The target is the Pedobacter protein annotated as Bacteriocin-protection, YdeI or OmpD-Associated.

Target sequence: MSALLLDKILMLEKFPGKGGWTFVRLPEIKTPSGKPLGWDKVRALFDDFEVSEMGLLSLGNGQRFLPVKSQIRKSIGKQAGDQIRLQLFARIKELDVRAEFLLCLEDDPEALTHFQSWKAQEREKYISWIEQAQNTEQQVERMAQAVDRIAAGLFFTS

Starting minibinder sequence: MPSKEELKEEIRRQMREARTEEGRREYRRLYEEAEQPGADVNEVAKAHLRLMVRLRTEERREAR

Here is the predicted structure of the unmutated complex.
Amino acid sequence: MSALLLDKILMLEKFPGKGGWTFVRLPEIKTPSGKPLGWDKVRALFDDFEVSEMGLLSLGNGQRFLPVKSQIRKSIGKQAGDQIRLQLFARIKELDVRAEFLLCLEDDPEALTHFQSWKAQEREKYISWIEQAQNTEQQVERMAQAVDRIAAGLFFTS
Amino acid sequence: MPSKEELKEEIRRQMREARTEEGRREYRRLYEEAEQPGADVNEVAKAHLRLMVRLRTEERREAR
């Protein structure tokens, strides 16, 4: 599930000139503290049409926009000048399991020393096994087991 | 990845169920960070994963 960032009626616009994009200008999206939204990508609903992943683009004046490409326009039957209901949801970036596991190893000097001394192929066996976890609980179990075994100097298949 | 609200709910549950004062304190700290205006949900989720791994590793070692 994703956090709702915006739910507003907005107008489709078109950049001036030949071949100008159709887009929707975004109102200010800020956290309650006034800090900028840190999301690189969002899930968007244009009326009822979902786009699972979009990047926010800059207009150069502090405002952002989303391009509304022909596939979207055809699906909702709308064009520049029409109003749409735009809902934006934060997409929590998939965890970089490799990066987080390495940080866990940094908290265990003995494990880190062994792991860094191994060839890449051996390191990848542990990482791949962790990445194959089907849920968070299994992921935590595999990472904890890996740290413990690596601290003992054990290769994955040992 | 969970939504911000899903993440907060899970941390709250773990805080209630923590068996050590240290574990409870660490989950509380994360919950409070997630409540801050402008919290970076991705960074809280990363720290949450690492905390769970650290506590589980400690549990495994204490059981030996």

All structures and outcomes described here are computed rather than measured, and real binding may differ.

The first candidate carries K4R in helix 1 of the binder, where the lysine only grazes target I92. The mutation is predicted to be an upgrade to binding, and this design becomes the incumbent, the best so far and the basis for further mutation. The arginine makes no lasting target contact in this model, so the contacts do not explain the gain.

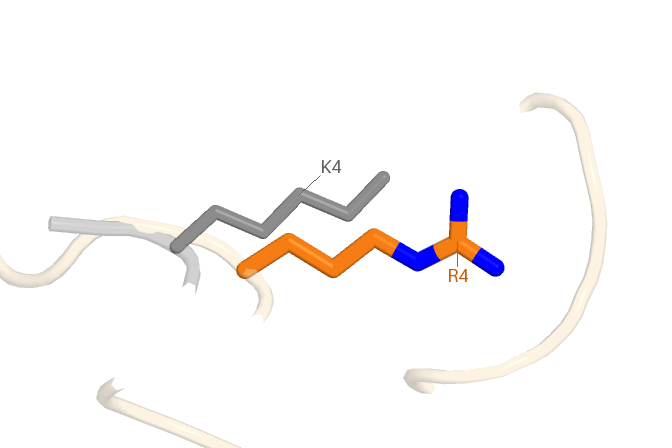
Close-up of K4R, with the old side chain gray and the new one orange; target residues, blue in these close-ups, are too distant to be drawn here. Only one of the repeated predictions is pictured each time, with dashes for its possible hydrogen bonds; some don't hold up in repeat predictions, and the text doesn't count them.

L49I/R50K/R64H changes helix 3 and the tail. Binder L49 rests on target L95, E100 and M143; R50 forms a salt bridge with target E100 and lies against L103 and C104; R64 pairs with target D148. Compared with the incumbent, the candidate shows a large loss of predicted affinity. The pose shifts, I49 keeps only L95, K50 turns to target D107, and H64 hardly reaches D148. Even similar side chains seem to fit differently here, although no single mutation can be blamed.

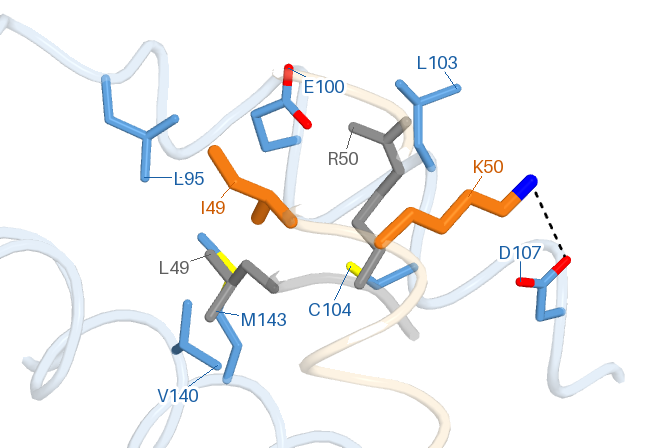
L49I and R50K among target L95, E100, L103, C104, D107 and M143.

In M1F/K46E/R60G/R61I, binder M1 and K46 start against target L95, with K46 also touching E100. Binder R60 pairs with target E141, and R61 with D108 and D148. In silico, affinity falls far below the incumbent's. No reliable pose emerges, so any explanation is tentative, but the candidate removes positive charges from an acidic interface and puts a glutamate near target E100.

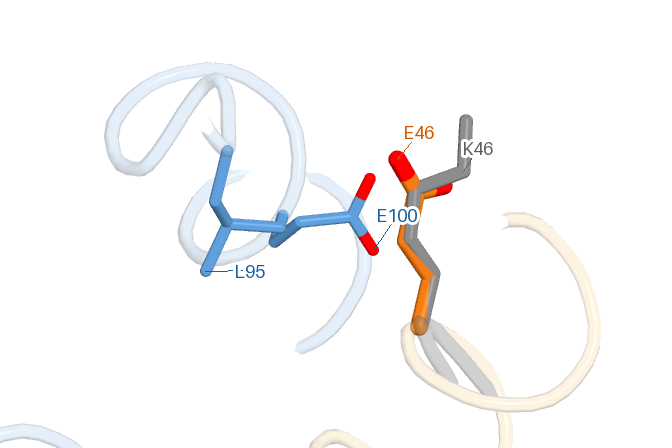
K46E beside target L95 and E100, with the variant laid onto the earlier pose.

S3T/K46G/R60L replaces a loop serine with no stable contact, the lysine on target L95 and E100, and the arginine that pairs with target E141 and lies over A144 and Q145. With these mutations, binding is expected to go up, and all three pass into the new incumbent. T3 brushes target I92, G46 leaves its neighbors nearly untouched, and L60 still covers A144 and Q145. Binder M1 gains target E94, and T57 gains D148. Nonpolar packing may suffice at position 60, though the credit cannot be divided.

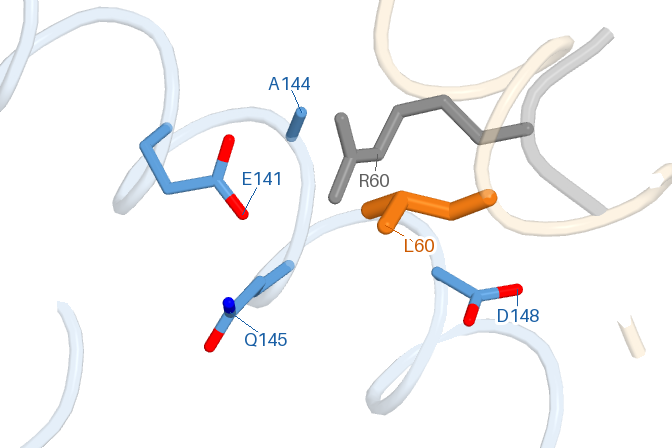
R60L with target E141, A144, Q145 and D148.

E22A/Q36R/V41L/A45H alters two binder residues without steady contacts, along with V41, which touches target W39, and A45, which skims target L95. The candidate is predicted to associate about as readily as the incumbent, which stays. In a shifted pose, L41 and H45 both meet target I92, and H45 also meets L95, while A22 and R36 remain unengaged. The added packing brings no net benefit in this combination.

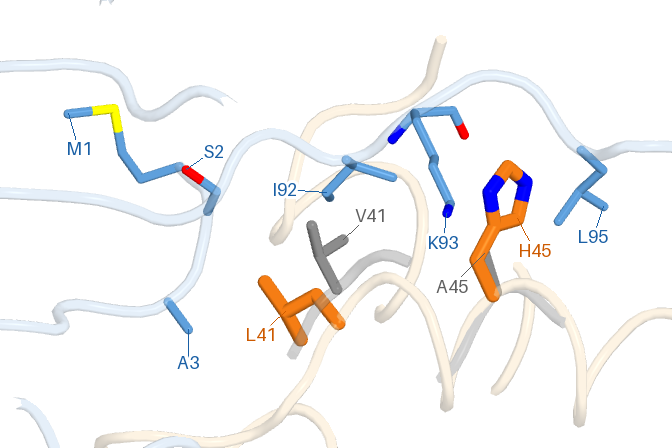
V41L and A45H near target I92, K93 and L95, with the old binder laid onto the new pose.

P2M/R12E/V41L/A45H repeats the mutations at V41 and A45, still beside target W39 and L95. Binder P2 scarcely touches target I92, and R12 has no regular partner. The set is a predicted upgrade, and all four mutations enter the incumbent. M2, L41, H45 and the unchanged L7 gather around target I92, while H45 also contacts L95 and hydrogen bonds to the target backbone at K93. E12 stays unengaged. Enclosing the hydrophobic I92 plausibly helps, but the previous candidate shows that V41L/A45H does not guarantee a gain.

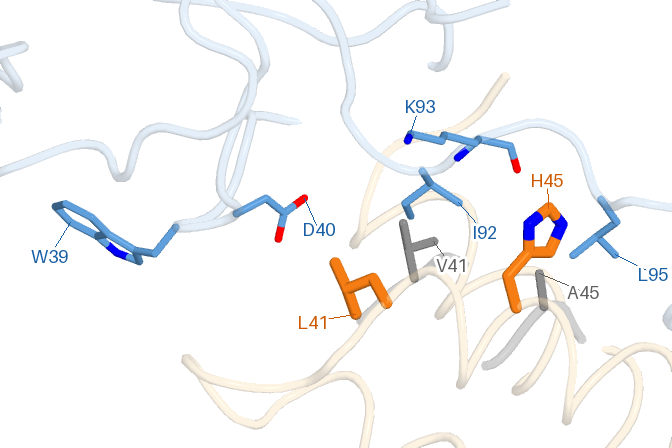
A45H and V41L with target W39, I92, K93 and L95.

R50E reverses the charge of the binder arginine that pairs with target E100 and rests on L103 and C104. Relative to the incumbent, modelled affinity drops sharply. E50 sits close to the like-charged E100, the pose moves, and binder L7 and L41 lose target I92. Trading attraction for repulsion is the likely cause, and new salt bridges elsewhere do not compensate.

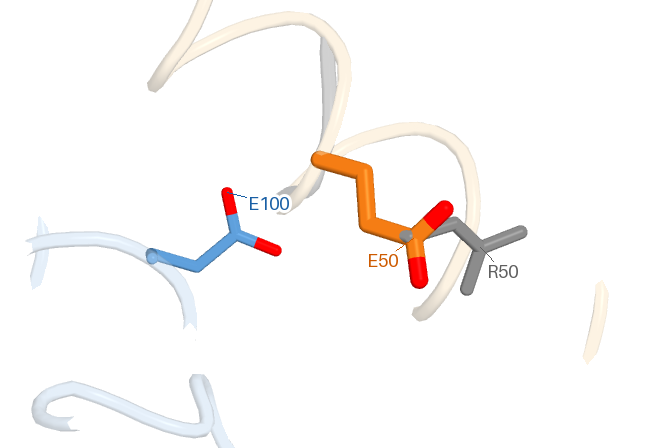
R50E and target E100, with the old binder laid onto the new pose.

L60P replaces the helix 3 leucine covering target A144 and Q145. Computed affinity declines steeply from the incumbent's. The proline holds no steady contact and the binder repositions. Proline lacks the backbone hydrogen a helix needs, so it probably distorts this end of the helix as well as giving up the packing.

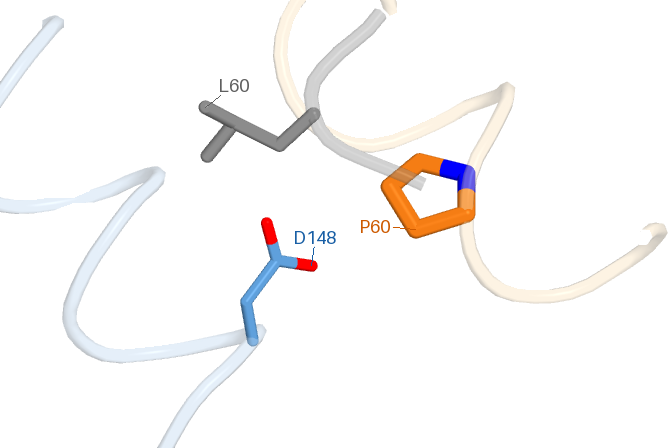
L60P near target D148, with the old binder laid onto the new pose.

E26A/N42Q/L49R changes an unengaged helix 2 glutamate, the asparagine that hydrogen bonds to the target K93 backbone, and the leucine on target L95, E100 and M143. Binding is expected to stay flat, and the incumbent is retained. Q42 preserves the hydrogen bond, while R49 lies along target L95 and T136 and hydrogen bonds to Q139. Binder M2 gains a backbone bond to target I92, but H45 loses its bond to K93. Arginine's long stem may stand in for leucine, with gains and losses cancelling.

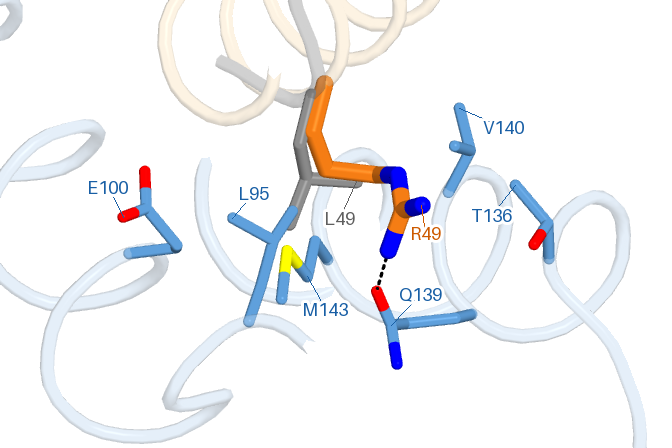
L49R among target L95, E100, T136, Q139 and M143.

L49V/V53N/R61H alters that same leucine, the valine seated among target C104, V140, M143 and A144, and the arginine bridging target D108 and D148. The candidate is predicted to associate far less readily than the incumbent, and it yields no dependable pose. A polar asparagine should suit the nonpolar site poorly, but shortening residue 49 or losing the charge at 61 could also be responsible.

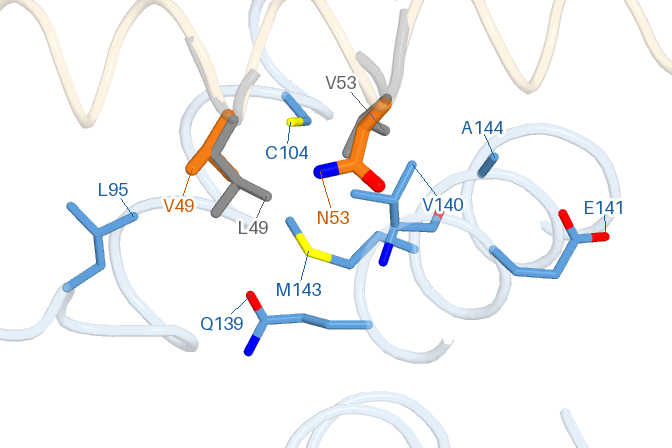
V53N and L49V near target L95, C104, V140, M143 and A144, with the variant laid onto the earlier pose.

In E6I/R50F/T57Q, binder E6 initially hydrogen bonds to the target S33 backbone, R50 pairs with target E100, and T57 touches target V147 and D148. The combination is a major predicted downgrade. The pose changes, I6 loses contact, and F50 lies on target C104 and D107. Q57 gains a hydrogen bond to D148, but binder R61 loses target D108. The missing salt bridges may outweigh the new contacts.

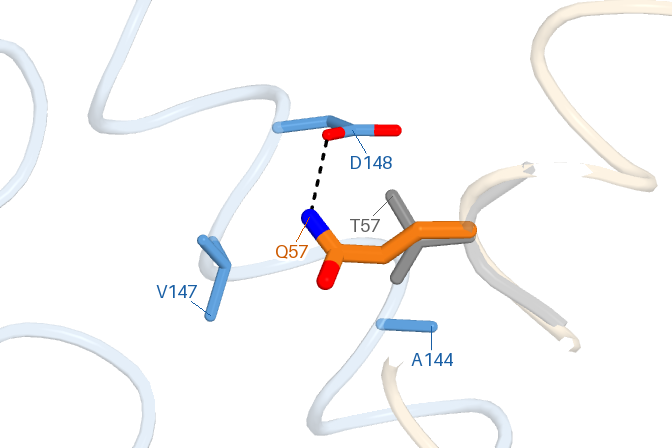
T57Q with target A144, V147 and D148, with the old binder laid onto the new pose.

E6W/R50A/M52Q removes the same glutamate and arginine, partners of target S33 and E100, and replaces the methionine on target V140. Against the incumbent, the candidate shows a loss of predicted affinity. Q52 still meets V140 in a displaced pose, but W6 and A50 hold nothing steadily. This again suggests that R50 matters, although the mutations are not separated.

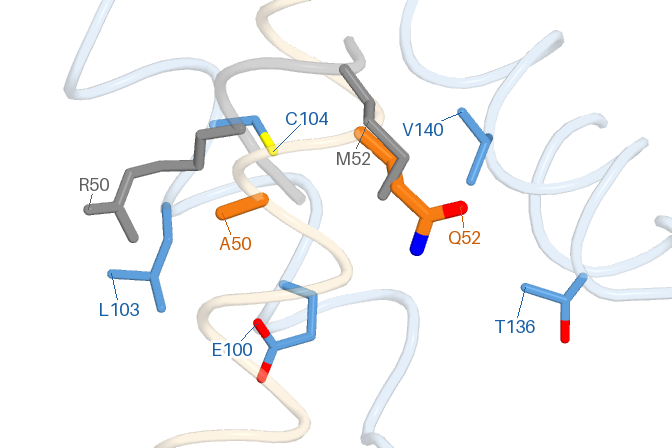
R50A and M52Q with target E100, L103, C104 and V140.

G46V adds a side chain where the binder glycine lies just within reach of target L95 and E100. In silico, affinity declines relative to the incumbent. The valine only grazes target L95 and L103, yet the pose shifts: binder R50 leaves target E100 for D107, and H45 loses its backbone hydrogen bond. A branched side chain may keep helix 3 from settling as before.

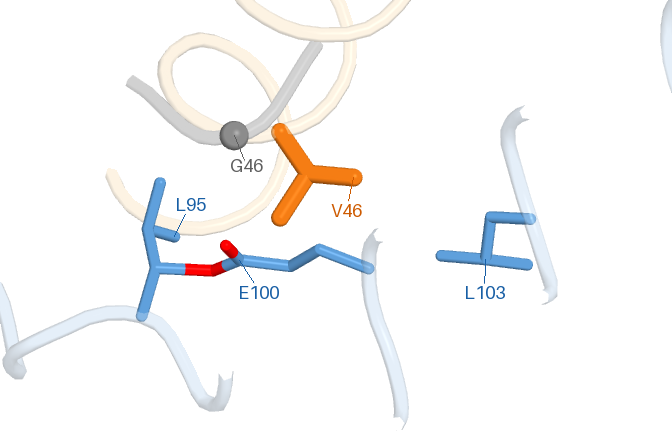
G46V beside target L95, E100 and L103.

M1L/N42S/H45I replaces the binder methionine lying against the target's first residues and E94, together with the asparagine and histidine that bond to the target K93 backbone. Binding is expected to go down. L1 barely reaches E94, S42 disengages and I45 keeps only target L95, while binder M2 and L7 leave target I92 as the pose moves. Serine is probably too short for the backbone bond, and an isoleucine side chain cannot form it.

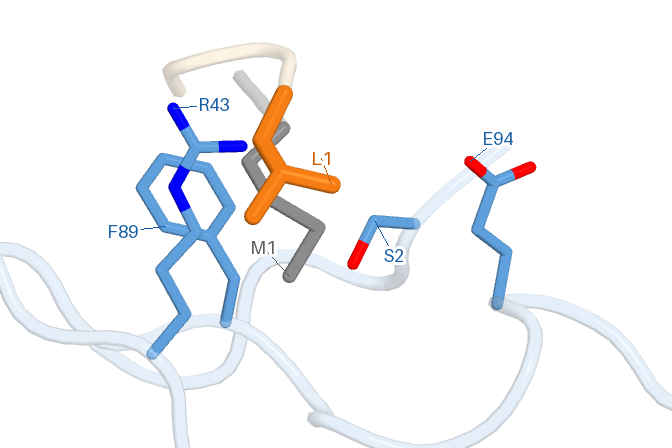
M1L near target S2, R43, F89 and E94, with the old binder laid onto the new pose.

L7K puts a charge in place of the helix 1 leucine resting on target I92. The candidate is predicted to associate less readily than the incumbent. The lysine hardly touches I92, and binder H45 loses its hydrogen bond to target K93. Nonpolar cover for I92 seems to support the neighboring polar contact too.

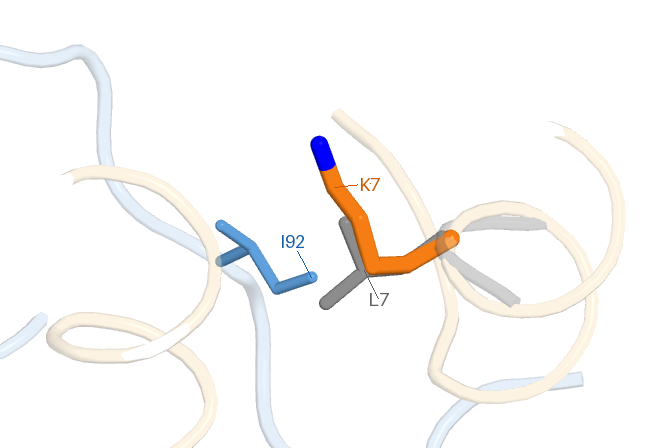
L7K and target I92, with the old binder laid onto the new pose.

H45Y enlarges the binder ring that contacts target I92 and L95 and bonds to the K93 backbone. It is a predicted downgrade. Tyrosine retains only L95, suggesting that histidine's compact ring and well-placed nitrogen matter more than aromatic bulk.

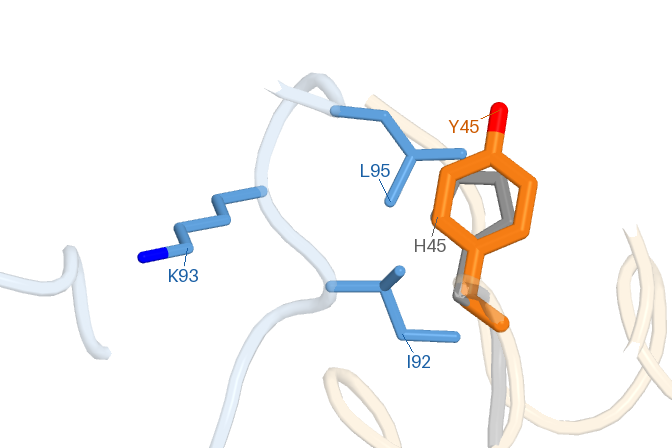
H45Y with target I92, K93 and L95, with the old binder laid onto the new pose.

L41M/R61A/R64T changes the binder leucine on target I92 and both arginines paired with target D148, of which R61 also reaches D108. Modelled affinity is lower than the incumbent's. M41 keeps I92 in a shifted pose, but A61 merely brushes D148 and T64 has no stable partner. The lost charge pairing is the likeliest cause.

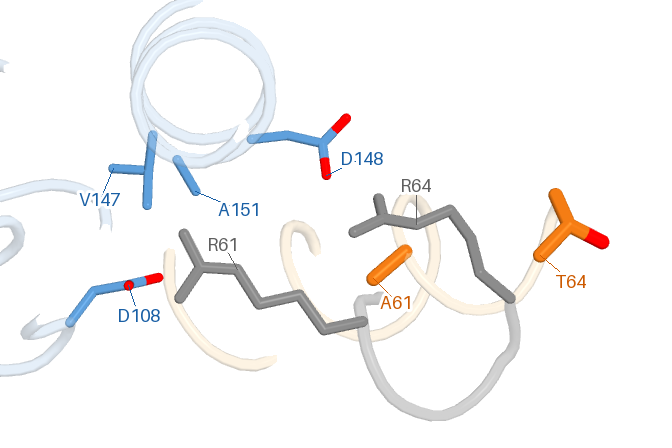
R61A and R64T near target D108, V147, D148 and A151.

G46R places a long, positive side chain at the glycine that skims target L95 and E100. Computed affinity falls below the incumbent's. The arginine does lie against both residues, but binder H45 loses its bond to the target K93 backbone. As with valine, filling this space appears to disturb a more useful contact nearby.

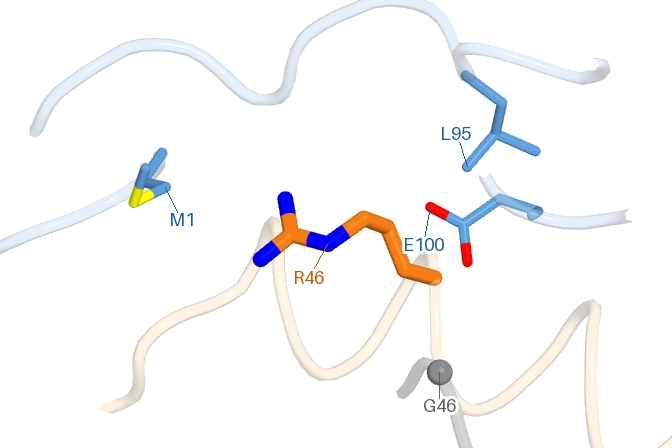
G46R with target M1, L95 and E100.

The best design overall therefore carries P2M/S3T/K4R/R12E/V41L/A45H/K46G/R60L. It is predicted to bind far better than the starting design, with a confidently modelled interface in which binder R4 now forms a salt bridge with target D40.

Final sequence: MMTREELKEEIERQMREARTEEGRREYRRLYEEAEQPGADLNEVHGAHLRLMVRLRTEELREAR

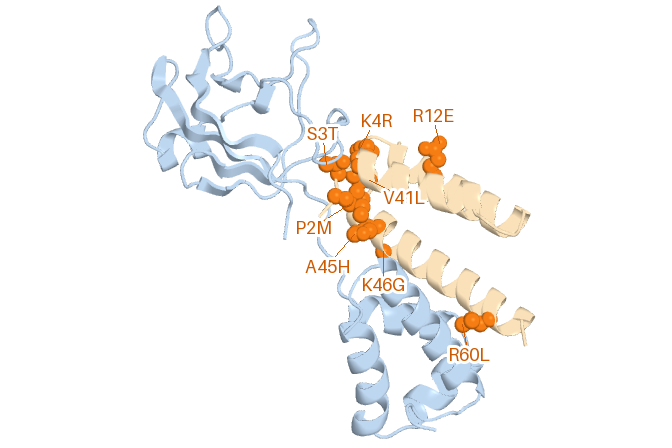
The final complex, with the target pale blue, the binder pale orange and side chains that differ from the start shown as orange spheres.

Against this target, the predictions favor a binder helix with a nonpolar center and well-placed positive charges. Binder V53 sits among target C104, V140, M143 and A144, supported by M52 and L60. Position 49 takes leucine and tolerates arginine in one combination, whereas isoleucine and valine appear only in much poorer candidates. Arginine is preferred at binder position 50, facing target E100, and at 61 and 64, facing the acidic patch of D108 and D148, though evidence for the latter pair comes from combined mutations.

Around target I92 to L95, the predictions favor nonpolar side chains at binder positions 2, 7 and 41, histidine at 45, and asparagine or glutamine at 42 to bond with the K93 backbone. Glycine at 46 fares better than valine or arginine. They disfavor a negative charge facing target E100, lysine at binder position 7, tyrosine at 45 and proline at 60.